# Nanobody side chains at the surface of a stress responsive A/B barrel domain

The target was the Stress responsive A/B Barrel Domain from Eubacteriales.

Target sequence: MIRHISIFFIKEEMKSKLPELLETLKTCTENVNVTSYMTGTDCMPRPAEKVPGLPEFGDMVQVIDFVDRKEAEQYPTHPAHQKLMQEIGYAVDKVVAIDVEG

Starting nanobody, numbered sequentially along the chain: QVQLVESGGGVVQTGDSLMLSCTVSGHTLDSYAVGWFRQTPRKQREFVAAIFWSSGGTIYGNSVKGRFTVSRDNAKNMVYLRMNSLKPEDTAVYFCAVTAGFSSYVMFPNEYYYWGQGTQVTVSS

Predicted structure:
């Protein structure tokens, strides 16, 4: 099992669209062979401005549990992933990700 | 060290085809992707296409899907971008680049560690 965790940082001017972006993120695993899927938005109070030397805080998260490494490695080219990036990519400033074997 | 060199740019007419090449030296092929990006003076760097070196899987930007094809020749350490049905809006400097490792987010420039110097493509109307 591979757990894929992606934290999306949304462009400042696009943060008002976060509910729509999250809705798109919730539906992006159609026809993907995953064992579990979780999404969410940052729920804690954060500084209004980025403070040098402190942790960066993302805006929304995607957690995907793939059956195995093969499924995880194929996900970047999967139609559902490509559709997600086409629909939300304009609003994304950056992504931070990790893949964990469990 | 990994080095990337683009070639094949030039001046063509609307509707023409052109093939760009990217020679990738020093690269180890596991899990890396090679991406093509383009830039005009007034716009940020736009994702064009990427290919996963090992699997051959491909991803395309919306503006080029159906017209451009990315491919690879592992024996020659080369990646190609075939551009069909070229339009004036395809005029740009085209860059190839390599990701630092496996990435699901190959459409973002900050996922790329090594970059070529670029090759100019100009499409006349």
């Amino acid at each position: 099992m591979i757990r894929h965790i992606s934290i999306f940082f949304i462009k400042e001017e696009m943060k008002s669209k976060l509910p729509e972006l999250l809705e798109t993120l919730k539906t992006c695993t159609e026809n993907v062979n995953v064992t579990s899927y979780m999404t969410g938005t940052d729920c804690m109070p954060r500084p209004a401005e980025k403070v040098p030397g402190l942790p960066e805080f993302g805006d929304m998260v995607q957690v995907i549990d793939f059956v195995d490494r093969k499924e995880a490695e194929q996900y970047p080219t999967h139609p559902a992933h490509q559709k997600l990036m086409q629909e939300i990519g304009y609003a994304v400033d950056k992504v931070v990700a990790i893949d964990v074997e469990g | 060290q990994v080095q990337l060199v683009e070639s094949g740019g030039g001046v063509v007419q609307t509707g023409d085809s052109l093939m760009l090449s990217c020679t990738v030296s020093g690269h180890t092929l596991d899990s890396y992707a090679v991406g093509w990006f383009r830039q005009t003076p007034r716009k940020q760097r736009e994702f064009v296409a990427a290919i996963f070196w090992s699997s051959g899987g491909t991803i395309y930007g919306n503006s080029v899907k159906g017209r451009f094809t990315v491919s690879r020749d592992n024996a020659k350490n080369m990646v190609y971008l075939r551009m069909n049905s070229l339009k004036p809006e395809d005029t740009a400097v085209y860059f190839c680049a390599v990701t630092a490792g496996f990435s699901s987010y190959v459409m973002f420039p900050n996922e790329y560690y090594y970059w070529g110097q670029g090759t100019q493509v100009t499409v006349s109307s």

All structures and effects described here were computed, and none was measured.

## CDR3 and the target's strands

The first candidate put glutamine in place of Glu111 in the binder's CDR3, which was predicted to strengthen binding. Glutamate had only grazed target Val95, whereas glutamine hydrogen-bonded to its backbone, plausibly because an amide can donate a hydrogen bond. Binder Asn110 also bonded to that backbone and binder Tyr105 reached target Ala97, although some packing on target Gln82 and Gln86 was lost. This candidate became the reference, the design on which further swaps were made.

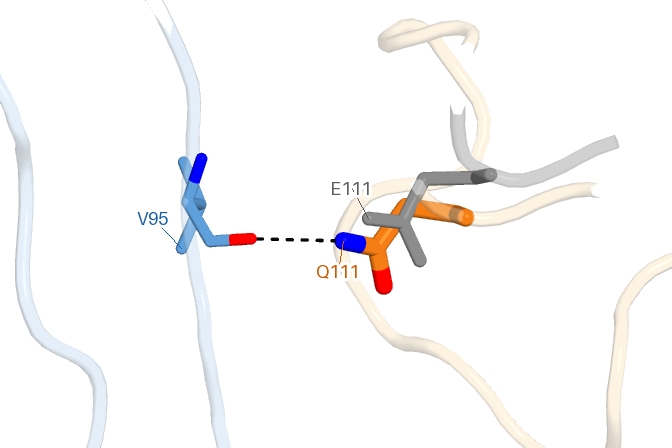
Glutamine (new, orange) in place of Glu111 (old, gray), beside target Val95 (blue). These views use one predicted model apiece and draw its polar contacts as dashes; the text goes by what most predictions agree on, which may be fewer bonds.

With glycine in place of Tyr105, the modelled interaction was greatly weakened. The tyrosine had hydrogen-bonded to target His4, Ser6 and Gln62 while packing between strand residues such as Phe8 and Val95 and the helical His81 and Met85. Glycine has no side chain to fill that space, and no reliable binding pose emerged. Tyr105 was retained.

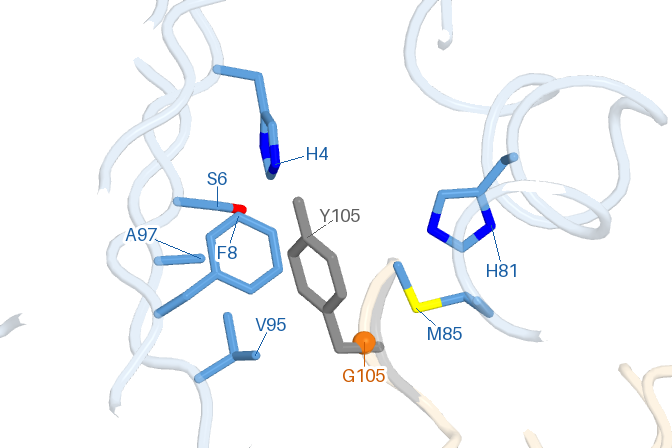
Glycine in place of Tyr105, with target His4, Ser6, Phe8, His81 and Met85.

## CDR2 and the target's helices

When asparagine was put in place of Ser55, histidine of Gly57, tyrosine of Ile59 and isoleucine of Met107, binding was expected to strengthen greatly. Ile59 had rested on target Thr77; the longer tyrosine bonded to the backbone of target Pro76 and lay against Gln82 and Met85. His57 packed against Thr77, which glycine had hardly reached, and Asn55 newly brushed it. In CDR3, Ile107 kept methionine's contact with target Met85, and binder Phe108 gained target Gly89. Fuller coverage of the helices probably helped, though no swap was isolated. All four were carried forward.

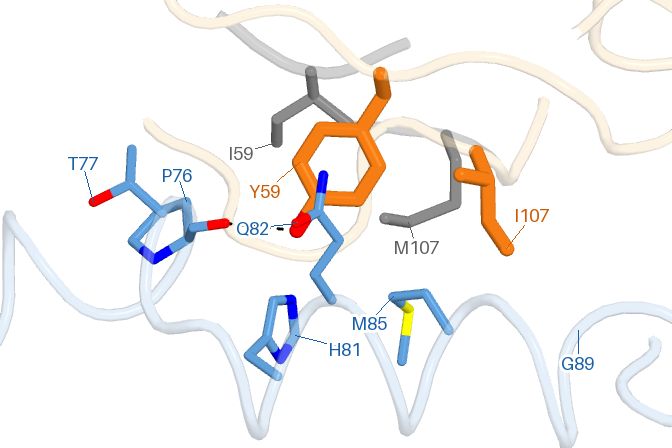
Tyrosine in place of Ile59 and isoleucine in place of Met107, with target Pro76, Thr77, Gln82 and Met85.

Serine in place of Thr58 weakened predicted binding and was not kept. Both residues only skimmed target Gln82, so the contacts did not explain the loss.

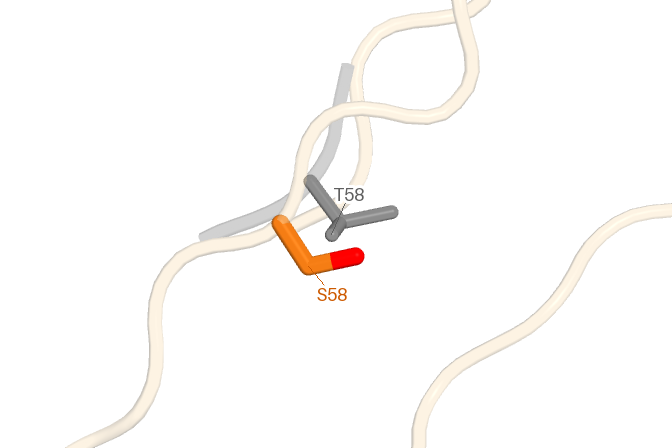
Serine in place of binder Thr58.

## Where strands and helices meet

In the candidate with histidine in place of Phe102, threonine of Ser103, leucine of Ser104 and proline of Val106, the computed interaction was strengthened. Leu104 preserved serine's packing on target Tyr75 and Pro76 and its backbone hydrogen bond to His81, while extending to target His4. His102 stayed on target Glu73 but left Pro76, against which binder Tyr59 now packed. Position 103 remained marginal, position 106 still had no lasting contact, and binder Tyr105 lost target Ala97. Leucine may have filled the space between helix and strand better, but the gain belonged to the group, which entered the reference.

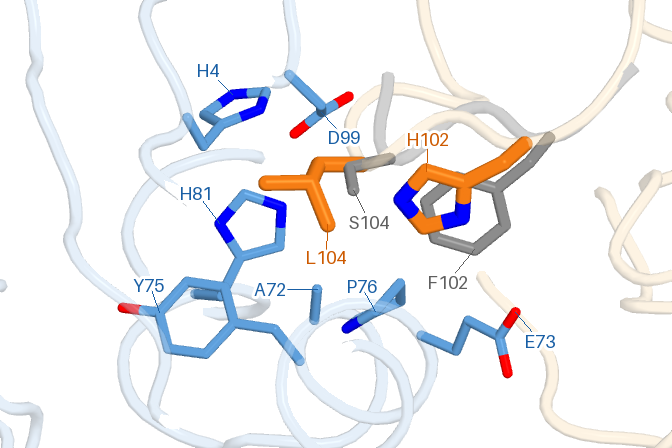
Leucine in place of Ser104 and histidine in place of Phe102, with target His4, Glu73, Tyr75 and Pro76.

When threonine was put in place of Tyr59, tryptophan of Leu104, valine of Tyr105 and methionine of Phe108, binding was expected to fall sharply. The binder could not be placed reliably. It had lost the rings that covered target Met85 and Val95, and valine could not reproduce the hydrogen bonds of Tyr105. The reference stood.

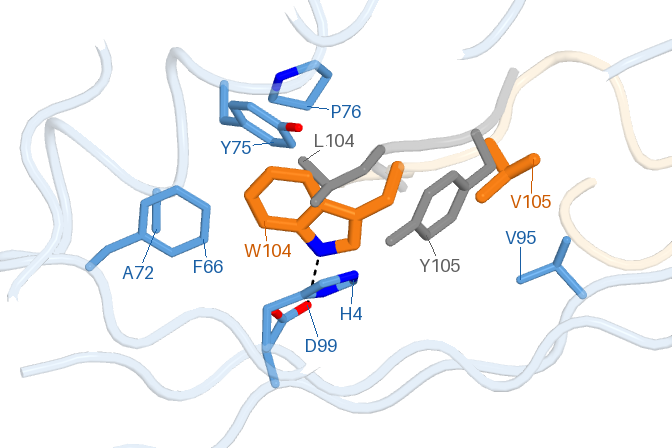
Tryptophan in place of Leu104 and valine in place of Tyr105, with target His4, Phe66, Tyr75 and Val95.

Valine in place of Tyr59, arginine of Leu104, threonine of Tyr105 and aspartate of Asn110 greatly weakened predicted binding. No dependable pose was found, and the swaps were dropped. Shortening both tyrosines and bringing a charge into leucine's largely nonpolar surroundings were both plausible causes.

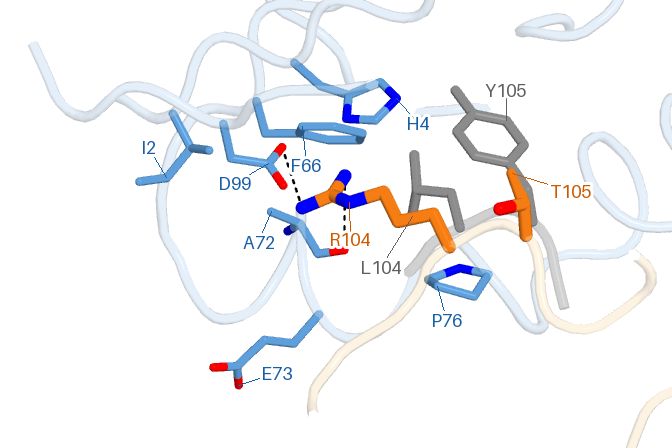
Arginine in place of Leu104 and threonine in place of Tyr105, with target His4, Phe66, Glu73 and Asp99.

## CDR2 and CDR3 around target Pro76 and Met85

With aspartate in place of Tyr59, the modelled interaction was weakened. The short carboxylate only brushed target Gln82, losing the bond to the Pro76 backbone and the packing on Pro76 and Met85. Binder His57 also lost a hydrogen bond that it made to Gln82 in the reference. New packing by binder His102 and Phe108 did not compensate, suggesting that this site suited a long ring with a polar tip. Tyr59 stayed.

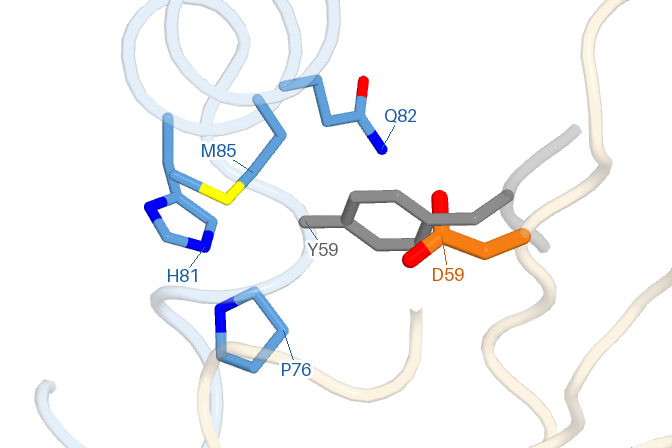
Aspartate in place of Tyr59, with target Pro76, His81, Gln82 and Met85.

When leucine was put in place of Asn55, phenylalanine of Tyr59, histidine of Tyr105 and valine of Phe108, much weaker binding was expected. Phe59, lacking the hydroxyl, lost the backbone bond and kept only target Gln82. His105 retained target Ser6, Phe8 and Val95 but no longer reached His4, Gln62, His81 or Met85. Val108 exchanged target Gly89 for Lys94, and Leu55 settled against Thr77. The tyrosines' lost contacts probably outweighed these additions, and the reference was unchanged.

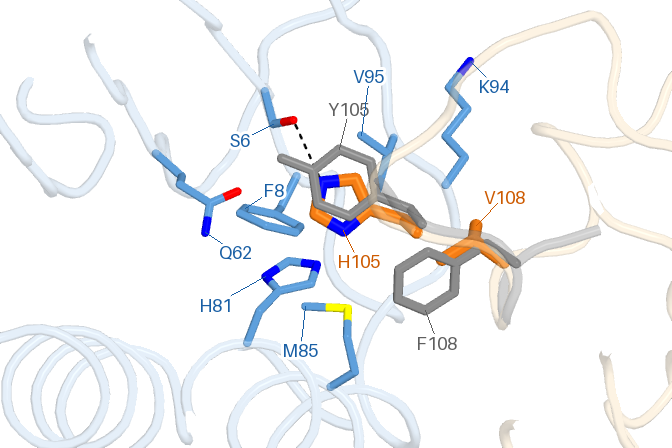
Histidine in place of Tyr105 and valine in place of Phe108, with target Ser6, Phe8, Lys94 and Val95.

Valine in place of Ala33, glycine of His57, isoleucine of Tyr59 and alanine of Leu104 greatly reduced computed binding. Positions 57 and 59 kept only glancing contact with the target's helices, and Ala104 fell short of target His4 and Tyr75 while retaining the backbone bond to His81. Position 33, in CDR1, had no stable contact either way. Smaller side chains apparently left too much surface uncovered, and the candidate was discarded.

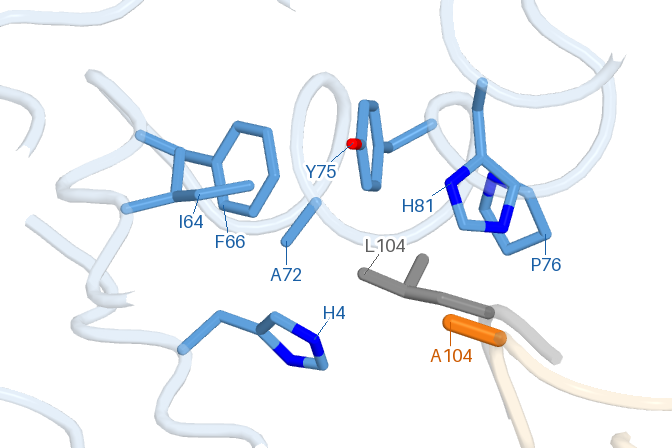
Alanine in place of Leu104, with target His4, Tyr75, Pro76 and His81.

In the candidate with asparagine in place of Phe52, phenylalanine of Tyr59, arginine of Tyr105 and asparagine of Phe108, the predicted interaction was far weaker. No trustworthy pose remained. Small polar groups had replaced the rings on target Pro76 and Val92, and arginine was probably a poor match for the site occupied by Tyr105. None of the swaps was kept.

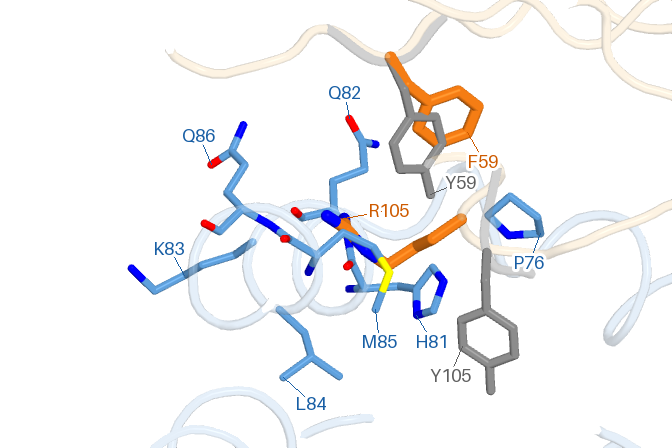
Arginine in place of Tyr105 and phenylalanine in place of Tyr59, laid onto the earlier pose beside target Pro76, His81, Gln82 and Met85.

When lysine was put in place of His57, leucine of Tyr59, serine of Tyr105 and valine of Ile107, binding was expected to weaken greatly. The pose was uncertain, and the reference remained. Serine offered a hydroxyl but presumably lacked tyrosine's reach, and positions 59, 105 and 107, which had all touched target Met85, shrank together.

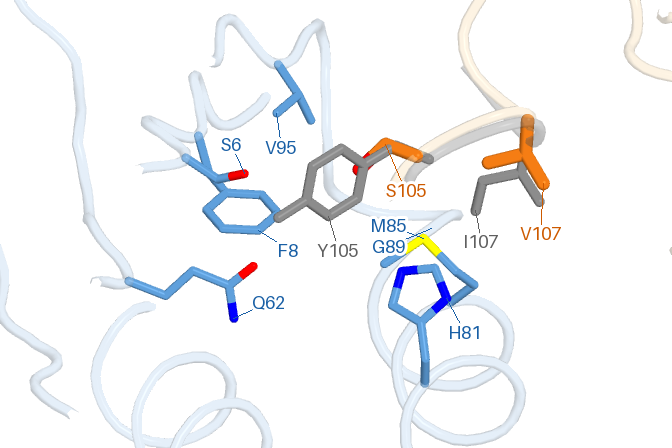
Serine in place of Tyr105 and valine in place of Ile107, with target Ser6, Phe8, Gln62 and Met85.

## The strand around target Val95

Phenylalanine in place of Asn110 greatly weakened predicted binding. Asparagine had lain against target Lys94 and hydrogen-bonded to the Val95 backbone. A bulky ring cannot make that side-chain bond and may have crowded the strand, although no reliable pose was available to confirm this. Asn110 was retained.

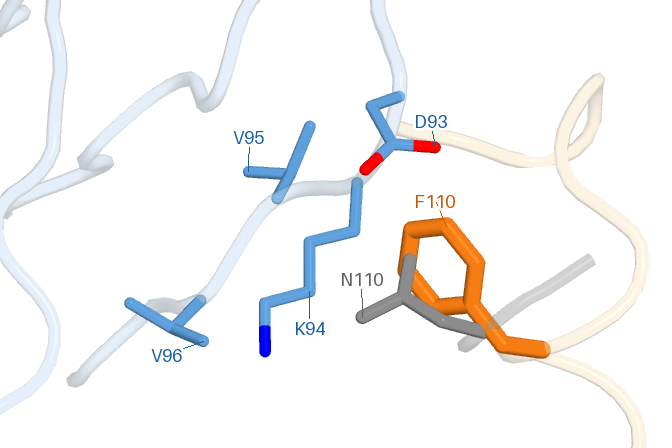
Phenylalanine in place of Asn110, with target Asp93, Lys94, Val95 and Val96.

With phenylalanine in place of Tyr105, valine of Ile107, threonine of Phe108 and phenylalanine of Asn110, the modelled interaction was much weaker. The binder found no convincing placement, and the candidate was dropped. The hydroxyl at 105 and the ring at 108 were gone, but their cost could not be judged because Phe110 alone had been so damaging.

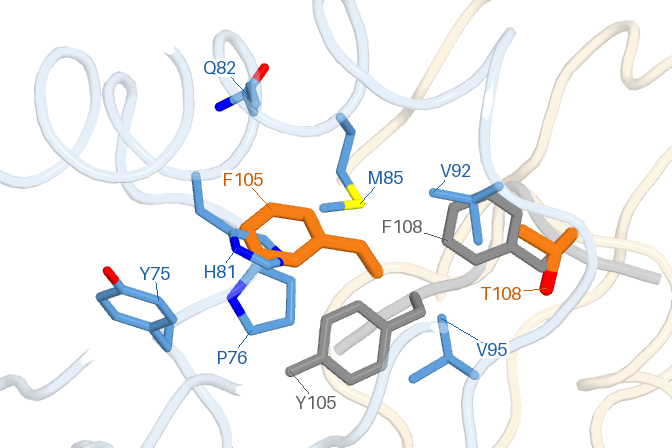
Phenylalanine in place of Tyr105 and threonine in place of Phe108, laid onto the earlier pose beside target His81, Met85, Val92 and Val95.

## The helical rim from target Glu73 to Gln82

When alanine was put in place of Ser31, leucine of Phe52, threonine of Tyr59 and phenylalanine of Leu104, binding was expected to weaken. Phe104 added packing on target Phe66 and His81, and Thr59 bonded to Gln82. However, positions 52 and 59 left target Pro76, binder His57 lost its bond to Gln82, and positions 31 and 102 lost touch with target Glu73. Any benefit of the ring at 104 seemed to be outweighed, so the reference stood.

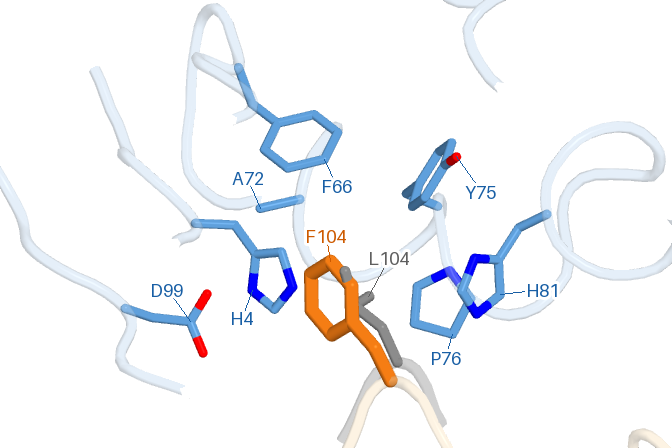
Phenylalanine in place of Leu104, with target His4, Phe66, Tyr75, Pro76 and His81.

Serine in place of Asp30, alanine of His57, isoleucine of Tyr59 and methionine of Ile107 greatly lowered computed binding. Ala57 and Ile59 rested on target Thr77, as did binder Phe52, but the hydrogen bonds to target Gln82 and Pro76 disappeared. Position 107 still met target Met85 and position 30 still lacked a steady partner, which pointed to CDR2 as the likely source of the loss. The swaps were not adopted.

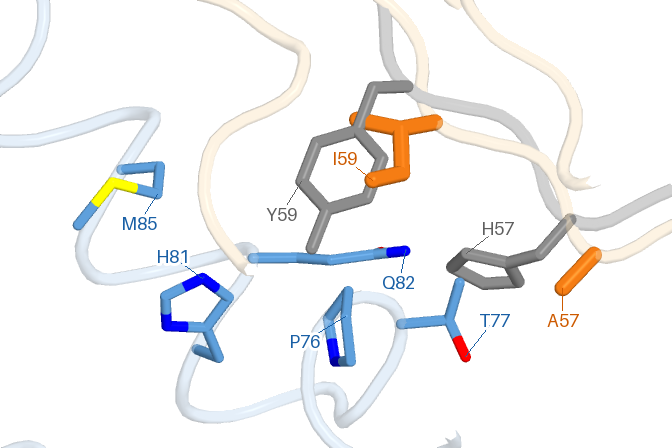
Isoleucine in place of Tyr59 and alanine in place of His57, with target Pro76, Thr77, Gln82 and Met85.

## The whole interface

The best design was the fifth candidate, predicted to bind far better than the start, with a confidently modelled interface. It carried Asn55, His57, Tyr59, His102, Thr103, Leu104, Pro106, Ile107 and Gln111.

Final sequence: QVQLVESGGGVVQTGDSLMLSCTVSGHTLDSYAVGWFRQTPRKQREFVAAIFWSNGHTYYGNSVKGRFTVSRDNAKNMVYLRMNSLKPEDTAVYFCAVTAGHTLYPIFPNQYYYWGQGTQVTVSS

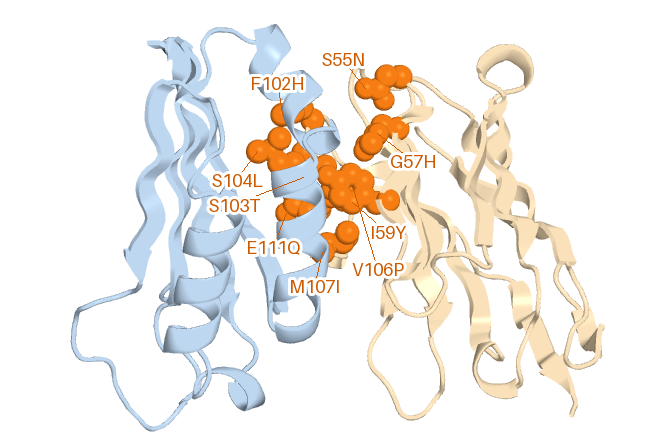
The final complex, with the target pale blue, the binder pale orange and side chains that differ from the start as orange spheres.

The predictions favored tyrosine at binder position 105, combining packing on target Phe8, His81, Met85 and Val95 with hydrogen bonds to His4, Ser6 and Gln62. They also favored polar rings across the target's helices, with Tyr59 on Pro76, Gln82 and Met85 and His57 on Thr77 and Gln82. Amides at binder positions 110 and 111 suited the target's Val95 backbone. Hydrophobic side chains at 52, 104, 107 and 108 completed the interface, although these positions, like 57, were varied only in combination.

The changes to avoid, by the same predictions, were replacing either tyrosine, shrinking 57 and 59 together, and placing a bulky nonpolar ring at 110. Threonine was also preferred to serine at 58, despite having almost no contact with the target.